Scientist: The target is the monofunctional chorismate mutase of Salmonella typhimurium: DSVTSVSLGALLTALNERMLLMKDVAAYKMKHHLPIEDFTREQNVFAEAEEEAKNNGLDPHSITPFIRSLMDASKAIQYRYLAQWRTGSEPSFPIQTLSVTRQRIRQLDNQMLIIISQRLMVGAFSHDDMVWLRAQFNAPNLNESDISNVLAALSLVRRAR

The starting design is a 63-residue minibinder: PAAYLADLRNYLRVLQAELAEARRTGEASGAEIREIERQVRITEHRIRRLENGDDTDGDDLDL

Backbone model:
Amino acid sequence: DSVTSVSLGALLTALNERMLLMKDVAAYKMKHHLPIEDFTREQNVFAEAEEEAKNNGLDPHSITPFIRSLMDASKAIQYRYLAQWRTGSEPSFPIQTLSVTRQRIRQLDNQMLIIISQRLMVGAFSHDDMVWLRAQFNAPNLNESDISNVLAALSLVRRAR
Amino acid sequence: PAAYLADLRNYLRVLQAELAEARRTGEASGAEIREIERQVRITEHRIRRLENGDDTDGDDLDL
Repeated sequence: DSVTSVSLGALLTALNERMLLMKDVAAYKMKHHLPIEDFTREQNVFAEAEEEAKNNGLDPHSITPFIRSLMDASKAIQYRYLAQWRTGSEPSFPIQTLSVTRQRIRQLDNQMLIIISQRLMVGAFSHDDMVWLRAQFNAPNLNESDISNVLAALSLVRRAR
Repeated sequence: PAAYLADLRNYLRVLQAELAEARRTGEASGAEIREIERQVRITEHRIRRLENGDDTDGDDLDL
């Protein structure tokens, strides 16, 4: 129905936007001398995602690899920006506060789980869906291995029994 | 696991090069040099933790 006709595009948009926000996160952390790893934040992201998964009929155990893949890609992208800025051009754009950016990331993560839940109601992602996602999933400093890890983890997400 | 370990190692290499340059030219302030040194130590510590499977990344100790 109407959910399946637009759900793949909505998922892609959220994935791409999430990765694009890592530039803002990295710039803030570099400016304020904060570590890229934030273990309390990561625990909160997992806990919120597990609760949202439950609320949307997803198996919370099955979403853990997906959330981990997003955070691992996020840290990779951030380190790639930091390395680039230290060897070349420092950030030349206004730096958003971390709290504003993290609020948007939370919204995107919740949106993705809702979209995934609704999409899985009508069947698993097809081979063509994954091919399409792989071709369109793109952001600066997002590498092939990051994309492969995220899409592999997405394929493990299941509805609750 | 080690999904971003290569990127962390590259970042350490970049920091070490920056520190060597700052010490060589003498153009950086003492405070700037100390900040780079601090970032090197933090990054080295993180690498060691990831290489050892340390639970600071939430392995199998219930985070």

Where do they meet?

Colleague: Mainly along a helical stretch of the target. Binder Tyr4, in the opening loop, lies against target Asp72, Lys75, Ala76 and Tyr79, and hydrogen-bonds to Glu37 and Lys75. From the binder's first helix, Leu8, Tyr11, Val14 and Leu15 cover a patch running from target Tyr79 to Thr87. Salt bridges join binder Asp7, Glu18 and Arg46 to target Arg80, Arg86 and Glu37, respectively. All structures and outcomes here are computed, not measured.

Scientist: Take binder aspartate 57 to phenylalanine. Does predicted binding drop?

Colleague: No, it holds steady. This loop position trades contact with target Phe39 for Glu37. Binder Arg46 gains a hydrogen bond to target Tyr79, while binder Tyr4 loses its bond to Lys75, so gains and losses may cancel. The starting design remains the baseline.

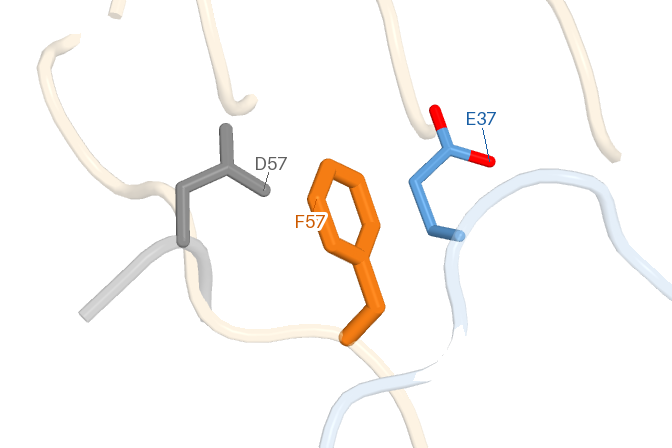
Aspartate 57 to phenylalanine near target Glu37, with the old binder laid onto the new pose, the old side chain gray, the new one orange and the target residue blue. Only one of the repeated predictions is pictured each time, with dashes for its possible hydrogen bonds; only those that persist from model to model count as bonds in the text.

Scientist: Does glutamate 18 to serine raise, lower or preserve binding?

Colleague: It is predicted to preserve it, and the baseline stays. Serine in the first helix only grazes target Arg86, where glutamate makes a salt bridge. That bridge appears dispensable.

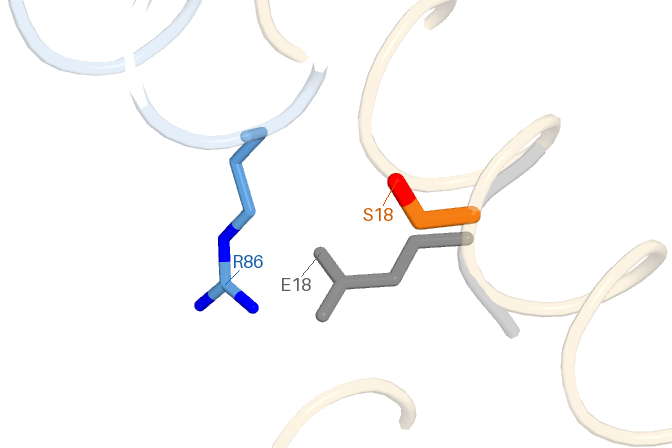
Glutamate 18 to serine, with target Arg86.

Scientist: Does alanine 3 to lysine improve the fit?

Colleague: No, modelled binding is about the same. The longer loop residue keeps contact with target Asp72 and reaches Asn149, but forms no salt bridge despite its positive charge. Alanine stays.

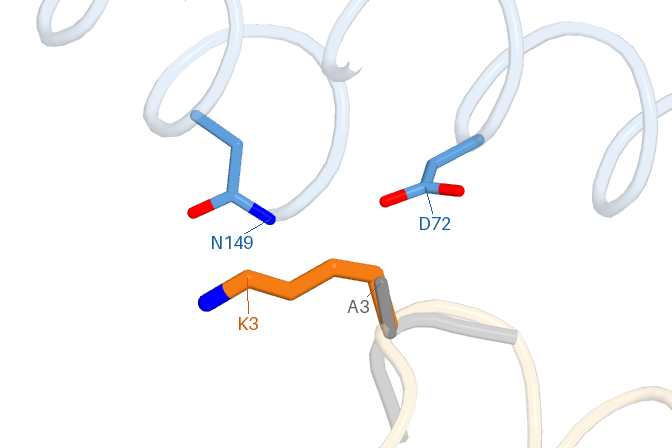
Alanine 3 to lysine, with target Asp72 and Asn149.

Scientist: Consider tyrosine 4 to phenylalanine, leucine 8 to arginine, tyrosine 11 to phenylalanine and arginine 46 to glutamine together. Does binding drop?

Colleague: Yes, predicted binding falls sharply, and the binder can no longer be placed reliably. The changes remove both tyrosine hydroxyls, put a charge where leucine meets target Tyr79, and neutralize the partner of target Glu37. Any of these could matter, and this trial cannot separate them. None is kept.

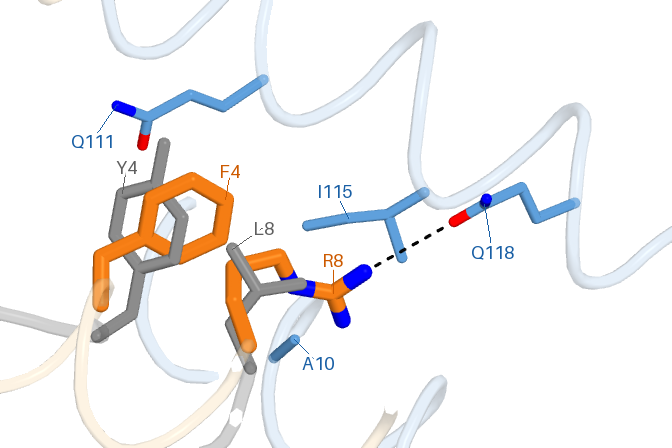
Tyrosine 4 to phenylalanine and leucine 8 to arginine, with target Ala10, Gln111, Ile115 and Gln118 and the old binder laid onto the new pose.

Scientist: Does threonine 56 to aspartate strengthen binding, weaken it or leave it alone?

Colleague: It leaves computed binding much as it is, so threonine stays. Either loop residue rests against target Phe39, and the added charge finds no salt-bridge partner.

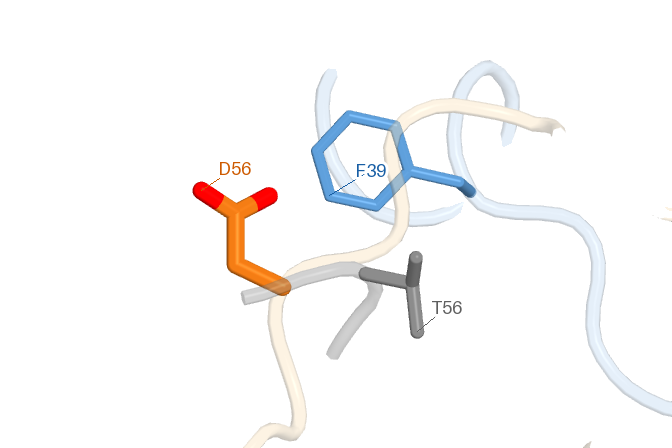
Threonine 56 to aspartate, with target Phe39.

Scientist: Does leucine 8 to valine make the surfaces more complementary?

Colleague: Yes, predicted binding improves, and this becomes the baseline. Both side chains pack from the first helix against target Tyr79, so the contacts alone don't explain the gain. Perhaps the shorter valine keeps the hydrophobic contact while letting its neighbors settle more comfortably.

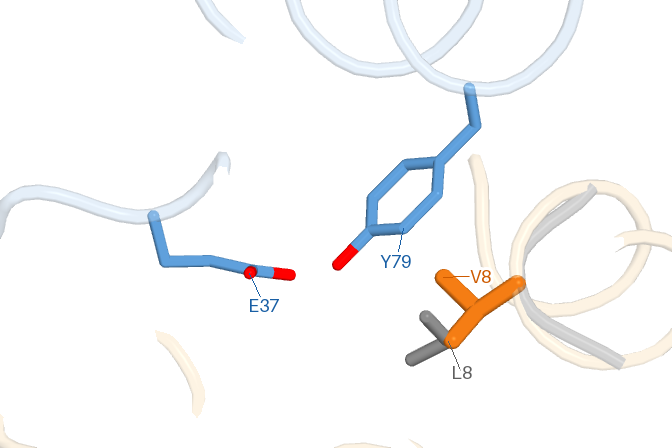
Leucine 8 to valine, with target Glu37 and Tyr79.

Scientist: On that baseline, does threonine 56 to glycine cost any binding?

Colleague: No, the prediction holds steady. Threonine now only brushes target Phe39, as does glycine, so the side chain seems to contribute little. The change is not carried forward.

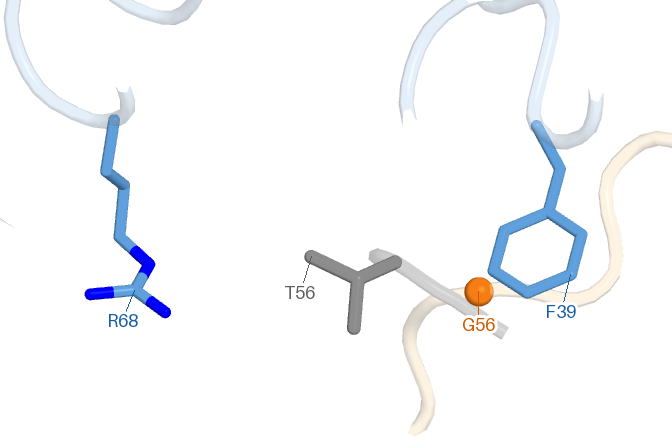
Threonine 56 to glycine, with target Phe39 and Arg68.

Scientist: Which way does aspartate 7 to isoleucine move binding, if at all?

Colleague: It lowers predicted binding greatly, so aspartate stays. From the first helix, aspartate touches target Ala76 and forms a salt bridge with Arg80. Isoleucine touches Ala76 and Tyr79 but cannot pair with the arginine. Binder Ala3 and Tyr4 also lose target Asp72, and Tyr4 loses its hydrogen bond to Lys75. The bridge probably helps seat this whole end of the binder.

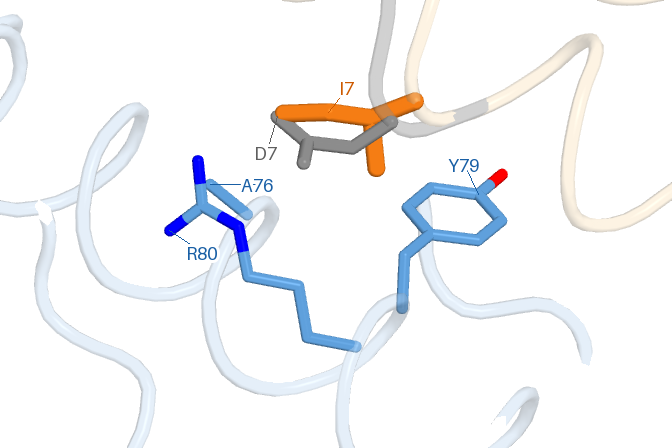
Aspartate 7 to isoleucine, with target Ala76, Tyr79 and Arg80.

Scientist: Does glycine 58 to phenylalanine improve the interface?

Colleague: No, expected binding is essentially unchanged, and glycine stays. The ring gives the loop fuller contact with target Phe39, and binder Asp55 pairs with target Arg68. However, binder Glu35 loses its hold on target His33, which may offset those gains.

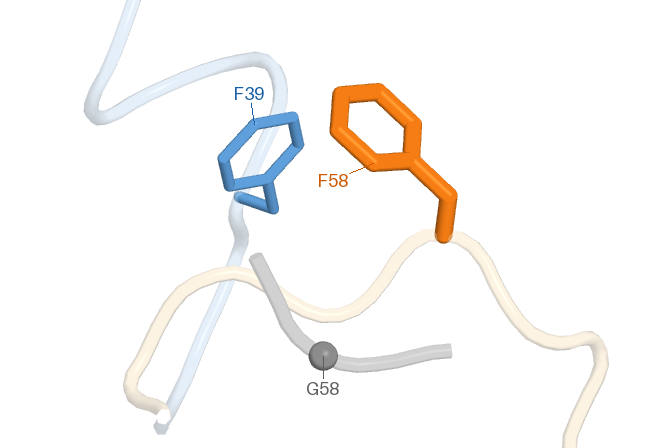
Glycine 58 to phenylalanine, with target Phe39 and the old binder laid onto the new pose.

Scientist: Combine arginine 13 to valine, glutamate 18 to alanine, aspartate 54 to isoleucine and aspartate 59 to isoleucine. Does binding fall?

Colleague: No, it is predicted to stay level, and the baseline stands. Binder positions 13, in the first helix, and 54, in the loop, make no lasting target contact either way, while Ile59 merely skims target Phe39 and Thr40. Ala18 gives up the bridge to target Arg86, again without evident cost, though a new one between binder Asp55 and target Lys75 could compensate.

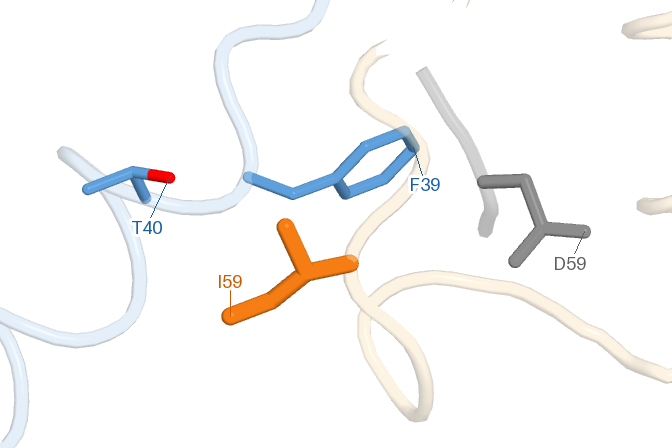
Aspartate 59 to isoleucine, with target Phe39 and Thr40 and the old binder laid onto the new pose.

Scientist: Do valine 14 to alanine, glutamate 18 to alanine, threonine 56 to asparagine and leucine 61 to proline together raise, lower or preserve binding?

Colleague: They raise predicted binding slightly, and all four enter the baseline. The binder shifts. In its first helix, Ala14 keeps target Ala83 but releases Arg86 and Thr87, and Ala18 loses the Arg86 bridge. In its loop, Asn56 sits more fully against target Phe39, while Pro61, like the leucine, has no stable partner. Smaller helix side chains may ease the fit, but no single change can take the credit.

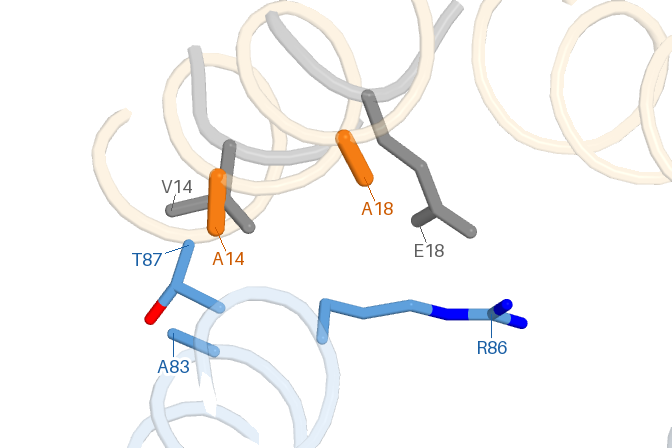
Valine 14 to alanine and glutamate 18 to alanine, with target Ala83, Arg86 and Thr87.

Scientist: Is the fit better with alanine 14 to isoleucine, glycine 58 to aspartate, proline 61 to valine and leucine 63 to phenylalanine?

Colleague: No, modelled binding worsens, and none is kept. Binder Ile14 reaches beyond target Ala83 to Arg86 and Thr87. In the loop, Asp58 meets target Phe39 and Val61 meets target Pro35, while Phe63 finds no steady partner. But the binder moves, its Ala3 and Asn56 lose their packing, and its Asp57 approaches the like-charged target Glu42. Bulk at position 14 or charge repulsion might be responsible, though neither is isolated.

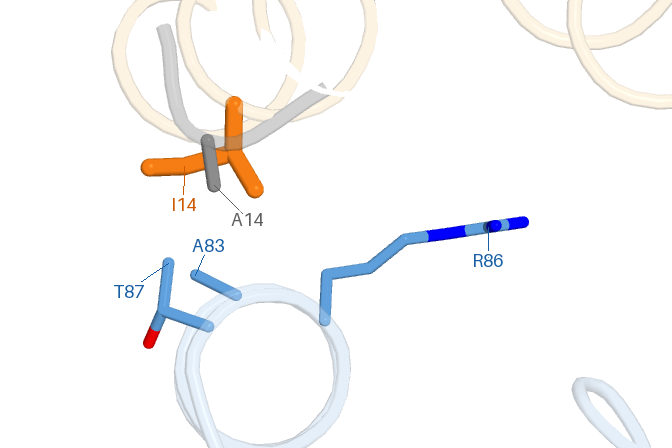
Alanine 14 to isoleucine, with target Ala83, Arg86 and Thr87.

Scientist: Take arginine 46 to tryptophan. Does binding drop?

Colleague: No, it climbs slightly in the prediction, and Trp46 joins the baseline. This second-helix position loses its salt bridge to target Glu37 but still lies against it. The pose shifts, separating binder Tyr11 from target Arg86 and binder Asn56 from target Phe39. The broad ring may offer a better packing surface, although the contacts don't establish why it helps.

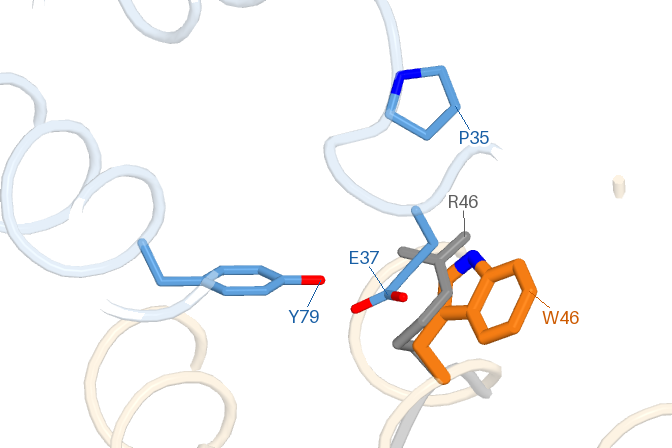
Arginine 46 to tryptophan, with target Pro35, Glu37 and Tyr79.

Scientist: Does isoleucine 42 to tyrosine raise, lower or preserve binding?

Colleague: It lowers computed binding slightly, so isoleucine stays. From the second helix, tyrosine presses against target Pro35, which isoleucine hardly reaches. Other contacts appear, including a hydrogen bond from binder Trp46 to target Glu37, but binder Glu35 loses its bond to target His33. The larger ring may disturb that neighborhood.

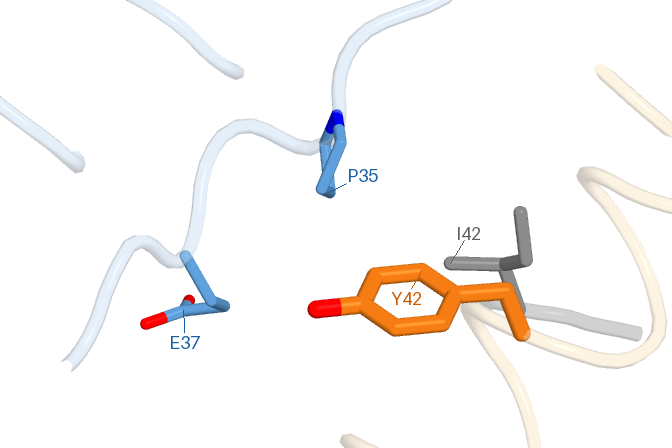
Isoleucine 42 to tyrosine, with target Pro35 and Glu37.

Scientist: Does changing valine 8 to leucine improve complementarity in this baseline?

Colleague: No, predicted binding is far worse, and valine stays. Valine rests on target Tyr79, whereas the leucine variant has no dependable placement. Since the starting design accommodates leucine, the changes adopted since may leave less room for it.

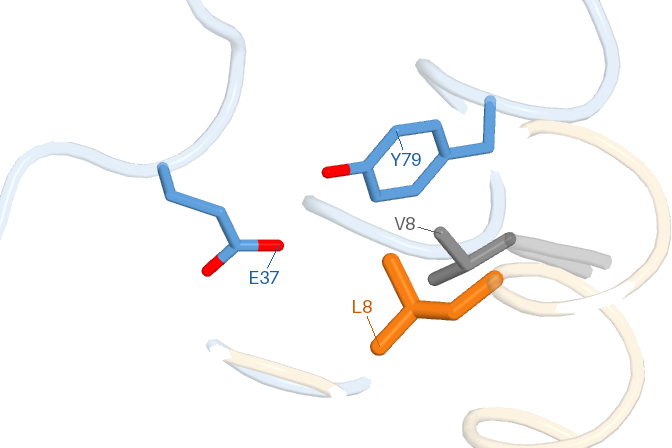
Valine 8 to leucine, with target Glu37 and Tyr79.

Scientist: Suppose valine 8 to leucine comes with glutamate 35 to glutamine, isoleucine 42 to leucine and tryptophan 46 to lysine. Does binding drop?

Colleague: Yes, it is predicted to drop steeply, and the baseline stands. Binder Leu8 does contact target Tyr79. In the second helix, Gln35 keeps the hydrogen bond to target His33, Leu42 loses the faint contact with target Pro35, and Lys46 forms a salt bridge to target Glu37. However, binder Ala3 and Tyr4 come away from target Asp72, and Tyr4 loses its packing against Glu37. Leucine is a plausible cause given its effect alone, but the others may contribute.

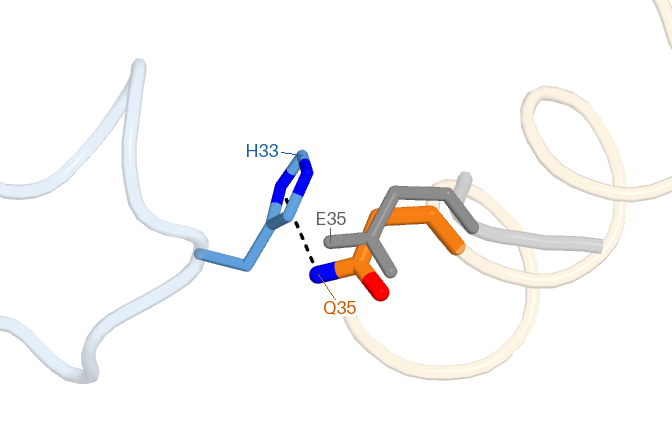
Glutamate 35 to glutamine, with target His33.

Scientist: Which design comes out best overall?

Colleague: The one carrying leucine 8 to valine, valine 14 to alanine, glutamate 18 to alanine, arginine 46 to tryptophan, threonine 56 to asparagine and leucine 61 to proline. Its predicted binding is far better than the starting design's, and its interface is modelled with confidence.

Its sequence is: PAAYLADVRNYLRALQAALAEARRTGEASGAEIREIERQVRITEHWIRRLENGDDNDGDDPDL

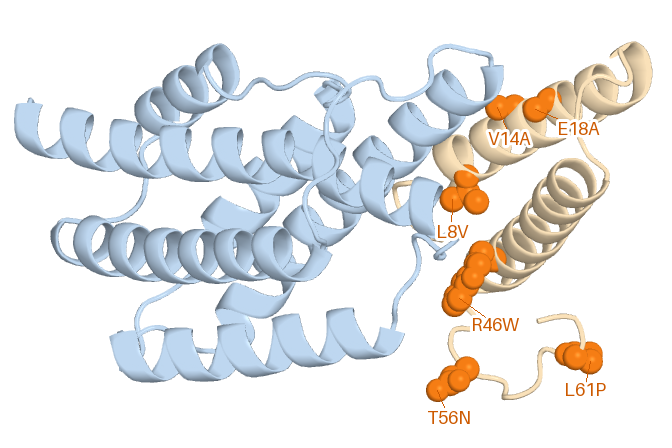
The whole final complex, with the target pale blue, the binder pale orange and the side chains that differ from the start as orange spheres.

Scientist: So what does this target want from a binder?

Colleague: The predictions favor a close fit around target Tyr79, with a compact hydrophobic valine at binder position 8 and an aspartate at 7 to pair with target Arg80. Those two have the clearest support from single changes. Binder Tyr4 supplies an aromatic ring and hydrogen bonds to target Glu37 and Lys75, while binder Tyr11 covers target Tyr79, Leu82 and Ala83, though neither tyrosine is changed alone.

Around that core, the favored design places a small Ala14 against target Ala83, Leu15 against target Arg86, and a hydrogen-bonding Glu35 at target His33. Tryptophan at 46 is slightly preferred to arginine beside target Glu37.

The predictions argue against a hydrophobic replacement for binder Asp7, the longer leucine at 8 and, more mildly, a bulky tyrosine at 42. They show little need for a salt bridge to target Arg86, and little reward for simply adding loop contact with target Phe39.